Biochemist: The target is a DNA-binding MarR family transcriptional regulator from Actinomycetes: MSTSLEDAVPPRSARGDGATLLYLIKQVELAVRVRLDAVLREDGLTVAQYTALTVLERRPRLTSAQLAKNSFVRAQTMSAVTAELEERGLVFREQDPTHQRRQLLSVTPEGLAALERVLPDVRRIEEQMVSGMSGAQVVGLREALQACRSALGGGLPH

The starting minibinder is: MISEEARRAILRRARRFYRELSPEERAAFREGVAILRSGDEEALERWYERLGDESDAAQLFEQYSRFDAALLAEVER

Modelled complex:
């Protein structure tokens, strides 16, 4: 009857503190998302809309599928996101001149202005998140997260 | 027409992106700006080809030159 605990994964190897890195990443992401959602709502943006705009700022002329992949949302969710962003004048579509049925999304000047308006509040969330870290620790955290994303076959960095 | 608010936002965001570039990428961006100001379209195309589609300097240049090419000269300041 030792099987019930034997079905558990091996003990966490790092510290034995009961939390895996996966669990910690989830906790941090949820805490950030709650705060980000509250901040963005005051400017009429959802987290998905905000994420799409930040992706398009770094990479213009993406298909909806490429945008969905880089924004961590399902393709059908991205359809609704981009339709609303386009209606609000924050993104625009253009036909690919080399592939007449392919539409490409890009951010507008108004979309960039929206990102700039929310930036102070978004920065405050990040400052709070890393407030117990040195500058070197923040650099190290960024590099480690980028390495994790690459190892899992993630998209391009921002 | 781009509003003054949007123009300031665009410039602040472009400067931030520029400061995130490596020293090599910043030098490449400045080279692109100089070529653009010279009006030499053939040189600009060779510049893009040299950097490739994945260059952060080329992405910054392309994204923000679409709005107002004069803004690019202000980014490095």
């Amino acid at each position: 009857m030792s099987t019930s605990l034997e079905d558990a994964v091996p003990p966490r190897s790092a510290r034995g503190d009961g939390a895996t890195l996966l669990y910690l990443i989830k906790q941090v992401e949820l805490a950030v998302r709650v705060r980000l959602d509250a901040v963005l709502r005051e400017d009429g943006l959802t987290v998905a809309q905000y994420t799409a705009l930040t992706v398009l700022e770094r990479r213009p002329r993406l298909t909806s599928a490429q945008l969905a992949k880089n924004s961590f949302v399902r393709a059908q969710t991205m359809s609704a996101v981009t339709a609303e962003l386009e209606e609000r004048g924050l993104v625009f579509r253009e036909q690919d001149p080399t592939h007449q049925r392919r539409q490409l999304l890009s951010v507008t000047p108004e979309g960039l202005a929206a990102l700039e308006r929310v930036l102070p509040d978004v920065r405050r969330i990040e400052e709070q998140m890393v407030s117990g870290m040195s500058g070197a620790q923040v650099v190290g955290l960024r590099e480690a997260l980028q390495a994790c994303r690459s190892a899992l076959g993630g998209g391009l960095p921002h | 027409m781009i509003s003054e608010e949007a123009r300031r936002a665009i410039l602040r965001r472009a400067r931030r992106f520029y400061r995130e570039l490596s020293p090599e990428e910043r030098a490449a961006f400045r080279e692109g700006v100089a070529i653009l100001r010279s009006g030499d379209e053939e040189a600009l195309e060779r510049w893009y080809e040299r950097l490739g589609d994945e260059s952060d300097a080329a992405q910054l240049f392309e994204q923000y030159s679409r709005f107002d090419a004069a803004l690019l000269a202000e980014v490095e300041r």

Structural biologist: All structures and binding effects here are computed, not measured, and may be mistaken.

Biochemist: What does R12K+R13S+F67H do? Binder R12 and R13 form salt bridges with target E116, R13 also reaches E57, L112 and L115, and binder F67 rests on target T108, P109 and L112.

Structural biologist: Predicted affinity decreases, and no reliable pose emerges. Serine is probably too short to replace arginine, and histidine is more polar than phenylalanine, but their effects cannot be separated.

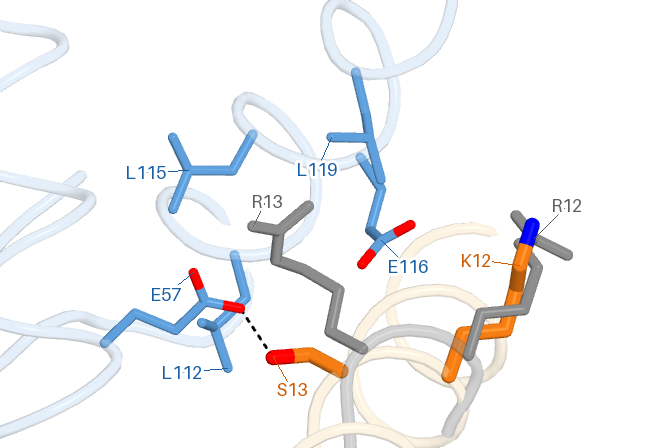
R13S and R12K near target E57, L112 and E116, with old side chains gray, new ones orange and target residues blue. Throughout, dashed lines are the polar contacts of just the one model drawn; the text follows the consensus of the predictions, so the two can differ.

Biochemist: And E5D+A6F+I10V? Binder E5 has no lasting contact, A6 grazes target A113, and I10 lies against target P109 and L112.

Structural biologist: Predicted affinity is essentially unchanged, so the parent stays. F6 reaches target E110 and A113, V10 keeps the same partners, and D5 remains free. Added contact need not bring a gain.

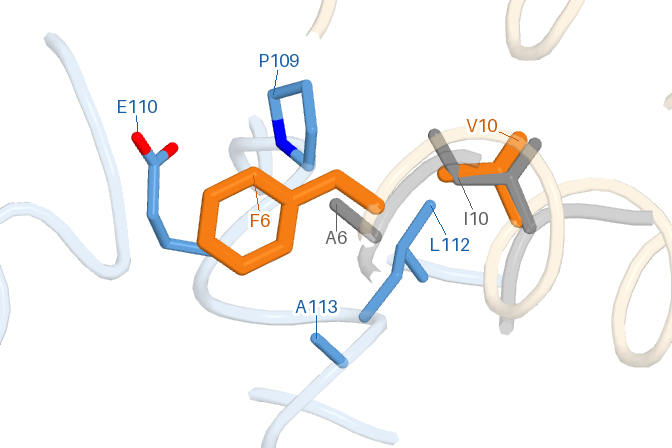
I10V and A6F beside target P109, E110, L112 and A113.

Biochemist: What about I2M+A6I+Q63L? Binder I2 touches target P109, A6 skims A113, and Q63 meets P60 and hydrogen-bonds to the backbone of target L56 and E57.

Structural biologist: Predicted affinity increases sharply, making this the parent. M2 keeps target P109, I6 covers P109, E110 and A113, and L63 nestles against E57, P60 and V107. Burying more nonpolar surface plausibly outweighs the lost hydrogen bonds, though no swap earns the credit alone.

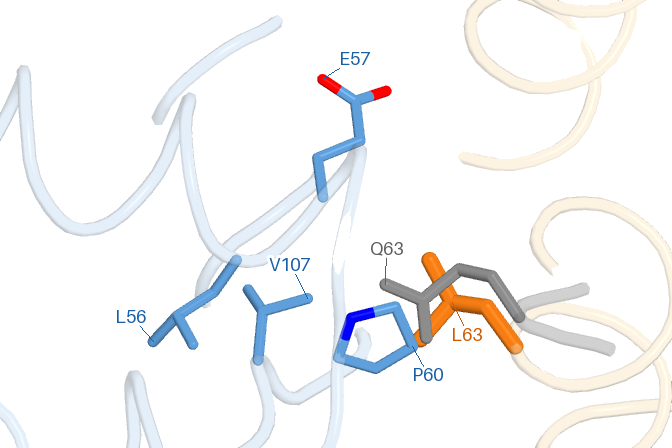
Q63L among target L56, E57, P60 and V107.

Biochemist: Next is R12K+L63M+R66E. Binder R12 pairs with target E116, L63 sits against E57, P60 and V107, and R66 pairs with target E94 near R61.

Structural biologist: There is a large decrease in predicted affinity. M63 keeps its partners, but K12 touches target E116 without a salt bridge, and E66 disengages, perhaps repelled by E94. The bridge from binder D56 to target R59 also goes.

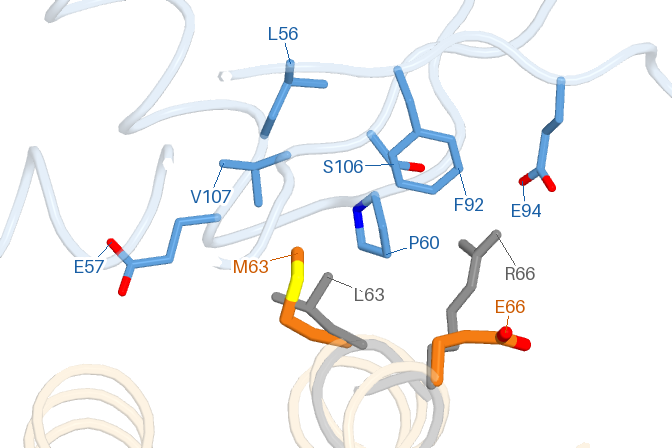
L63M and R66E with target P60, F92, E94 and V107.

Biochemist: How does I6Q+R13Q+F67I fare? Binder I6 and F67 flank target P109, while R13 bridges target E57 and E116.

Structural biologist: Predicted affinity decreases steeply, with no trustworthy pose. The glutamines remove a hydrophobic side chain and a positive charge, and isoleucine lacks the broad ring; any of these could matter.

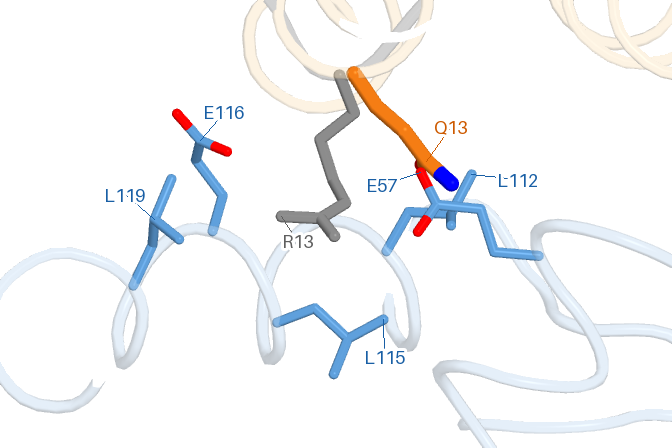
R13Q laid onto the earlier design's pose, near target E57, L112 and E116.

Biochemist: And E25D+R26Q+E76S, at binder positions with no steady hold on the target?

Structural biologist: Predicted affinity increases, and this becomes the parent. The new residues also stay clear of the target, so contacts do not explain the gain.

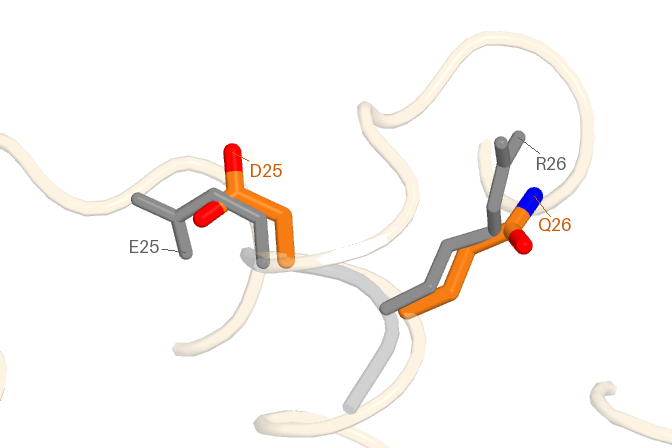
E25D and R26Q, with no target residue close enough to draw.

Biochemist: What of E54S+L63I+F67V? Binder E54 holds target R59 by a salt bridge and a backbone hydrogen bond, L63 meets E57, P60 and V107, and F67 covers T108, P109 and L112.

Structural biologist: Predicted affinity decreases markedly. S54 lets go, I63 trades target V107 for R58, and V67 retains only P109. Binder M2, I6 and A9 lose contacts too, suggesting that the reshaped side chains seat the binder differently.

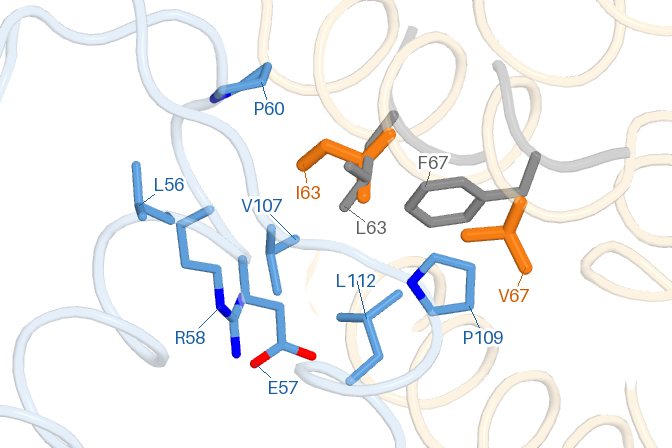
L63I and F67V with target R58, P60, V107, P109 and L112.

Biochemist: Then A9G+R16K+E54K? Binder A9 touches target A113 and E116, R16 pairs with E116 near R123, and E54 pairs with target R59.

Structural biologist: Predicted affinity decreases greatly, and the pose is uncertain. Glycine may loosen the helix, and lysine at 54 would put a positive charge near target R59.

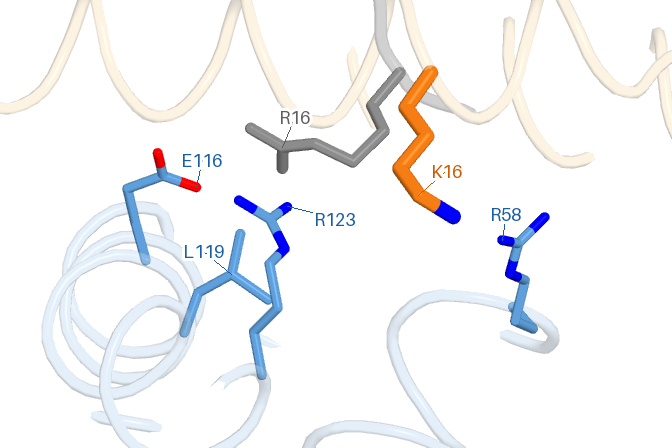
R16K near target R58, E116, L119 and R123.

Biochemist: What happens with M2L+R13F+L63D? Binder M2 touches target P109, R13 links E57 and E116, and L63 lies by E57, P60 and V107.

Structural biologist: A large decrease in predicted affinity follows, without a dependable pose. Phenylalanine cannot form salt bridges, and aspartate would bring negative charge beside target E57, both plausible penalties.

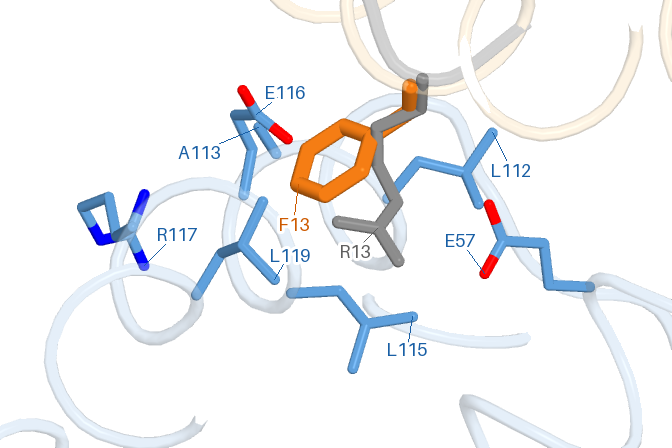
R13F laid onto the earlier design's pose, near target E57, L112 and E116.

Biochemist: And I6Y+E20I+F67Y? Binder I6 covers target P109, E110 and A113, E20 pairs with R58, and F67 contacts T108, P109 and L112.

Structural biologist: Predicted affinity decreases heavily, leaving no credible pose. Isoleucine gives up the charge pair, and the tyrosines may crowd the interface or bury their hydroxyls.

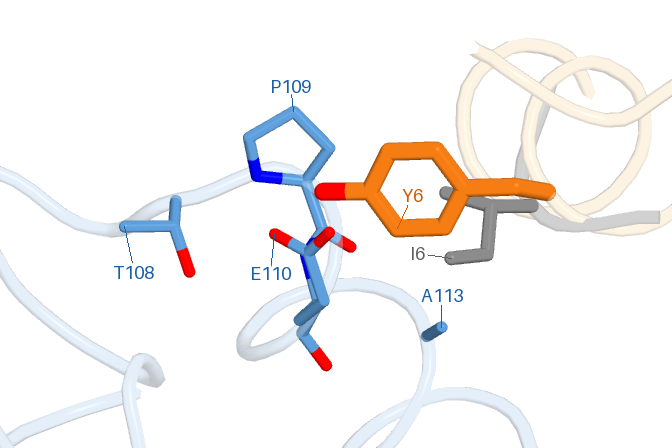
I6Y laid onto the earlier design's pose, beside target P109, E110 and A113.

Biochemist: How about R13I+R16L+E62I? Binder R13 and R16 both pair with target E116, R13 also with E57, and binder E62 just brushes target R61.

Structural biologist: Predicted affinity decreases sharply, and the binder cannot be placed reliably. Nonpolar replacements probably leave the target's glutamates short of charged partners.

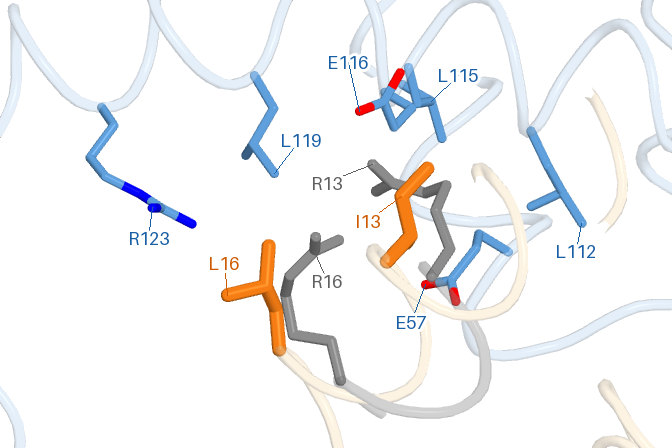
R13I and R16L near target E57, E116 and R123.

Biochemist: What does I10V+F67N give? Binder I10 and F67 share target P109 and L112, and F67 also touches T108.

Structural biologist: It gives a large decrease in predicted affinity. V10 keeps its partners, but N67 holds only target P109, and binder L63 loses target V107. Since I10V appeared earlier in a neutral variant, the small, polar asparagine is the likelier cause.

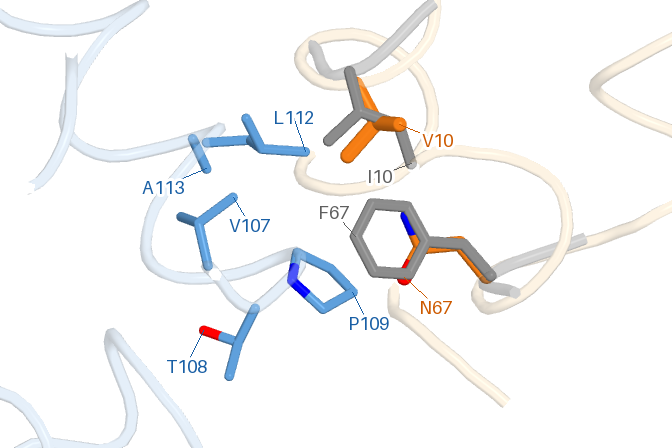
F67N and I10V with target T108, P109 and L112.

Biochemist: And D25E+E62L? Binder D25 is off the interface, and E62 only grazes target R61.

Structural biologist: Predicted affinity increases, and both swaps carry forward into the parent. L62 settles against target P60 and R61, while the restored E25 makes no steady contact. Leucine likely suits the proline ring and the arginine's hydrocarbon stem.

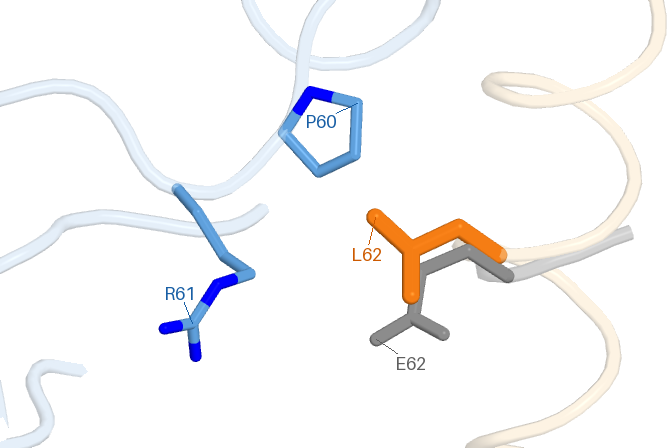
E62L beside target P60 and R61.

Biochemist: What about I10L+F17R? Binder I10 contacts target P109 and L112, and F17 leans on target R58.

Structural biologist: Predicted affinity holds about level, and the parent remains. L10 keeps the same partners. R17 hydrogen-bonds to the backbone of target E57 but sits near the like-charged R58, so these effects may cancel. Contacts elsewhere are both gained and lost.

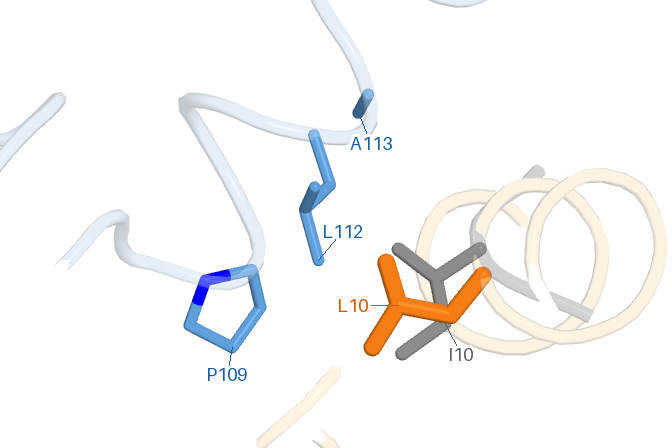
I10L with target P109, L112 and A113.

Biochemist: And R12K+R66Y? Binder R12 pairs with target E116, while R66 lies on target F92 and pairs with E94, close to R61.

Structural biologist: Predicted affinity decreases substantially, with no convincing pose. Tyrosine cannot keep the salt bridge to target E94, but lysine's loss of reach may also matter, since every variant containing R12K has fared worse.

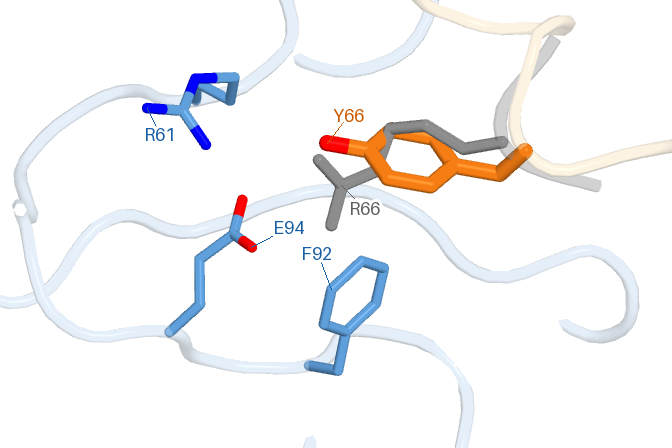
R66Y laid onto the earlier design's pose, near target R61, F92 and E94.

Biochemist: How does I6A+Q59N turn out? Binder I6 spans target P109, E110 and A113, and binder Q59 touches target R59 and P60.

Structural biologist: Predicted affinity decreases. A6 merely skims target A113, and N59 keeps only P60. Both side chains are shorter, so reduced surface coverage is the likely reason.

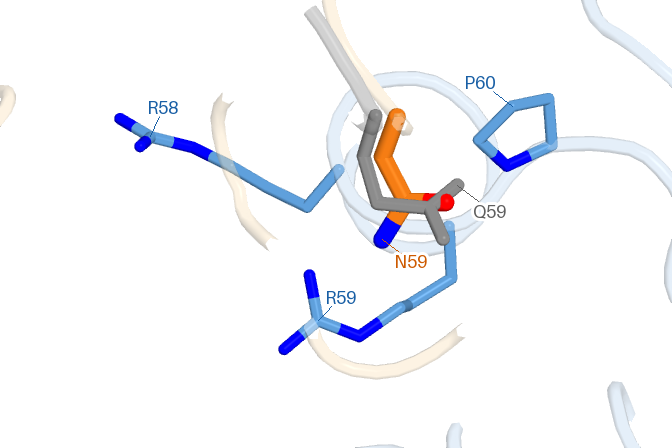
Q59N beside target R58, R59 and P60.

Biochemist: What of I6E+A9N+F67V? Binder I6 touches target P109, E110 and A113, A9 meets A113 and E116, and F67 covers T108, P109 and L112.

Structural biologist: The decrease in predicted affinity is large, and the pose is unresolved. Glutamate may repel target E110, asparagine may crowd alanine's spot, and valine offers less surface than the ring.

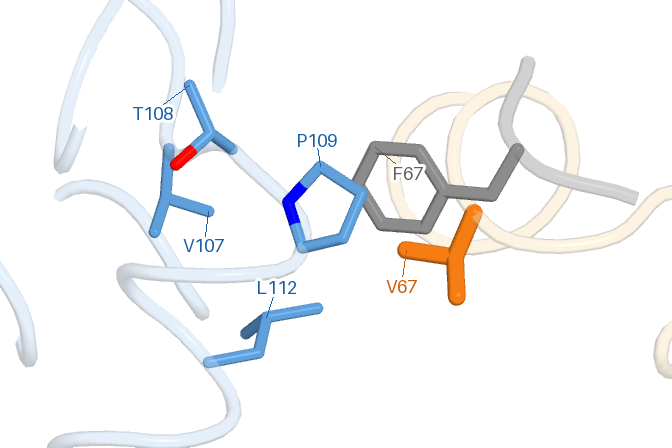
F67V with target V107, T108, P109 and L112.

Biochemist: And M2W+F17E+F67Q? Binder M2 touches target P109, F17 rests on R58, and F67 lies across T108, P109 and L112.

Structural biologist: Predicted affinity decreases strongly, with no reliable pose. Glutamine seems ill suited to this largely nonpolar patch, though the bulky tryptophan or the added charge could contribute.

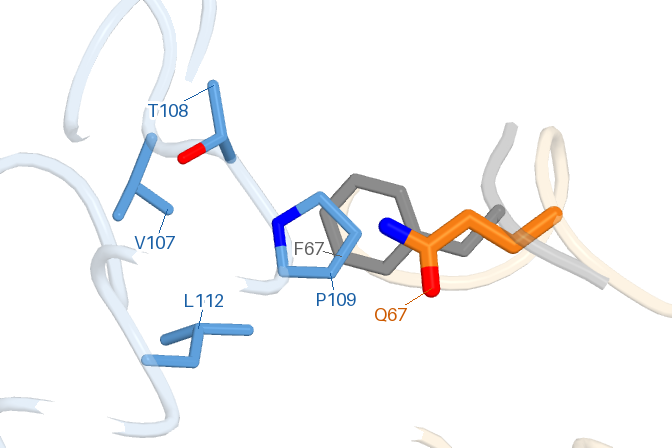
F67Q laid onto the earlier design's pose, near target T108, P109 and L112.

Biochemist: Which design comes out best?

Structural biologist: The one carrying I2M+A6I+R26Q+E62L+Q63L+E76S, with a confidently modelled interface and predicted affinity far above the start: MMSEEIRRAILRRARRFYRELSPEEQAAFREGVAILRSGDEEALERWYERLGDESDAAQLFLLYSRFDAALLAEVSR

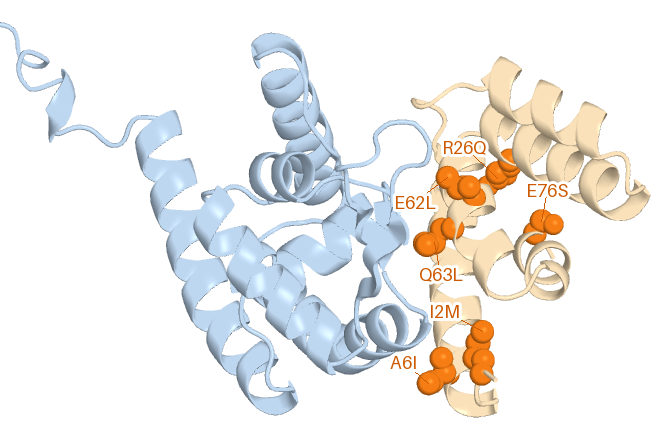
The whole final complex, target pale blue and binder pale orange, with side chains that differ from the start as orange spheres.

Biochemist: What does this target want from a binder?

Structural biologist: The predictions favor hydrophobic cover over two patches. Around target P109, L112 and A113, that means isoleucine at binder position 6, a small alanine at 9, an aliphatic residue at 10 and phenylalanine at 67. Around target P60, it means leucines at 62 and 63, the latter reaching V107.

They also favor complementary charges: binder arginines 12, 13 and 16 facing target E116, with R13 also reaching E57; binder R66 facing target E94; and binder E20 and D56 facing target R58 and R59. Avoid replacing R13 or F67, shortening the side chains over these patches, or putting acids beside the target's glutamates. Every variant doing so loses predicted affinity, although the swaps come in groups, so each individual preference remains an inference.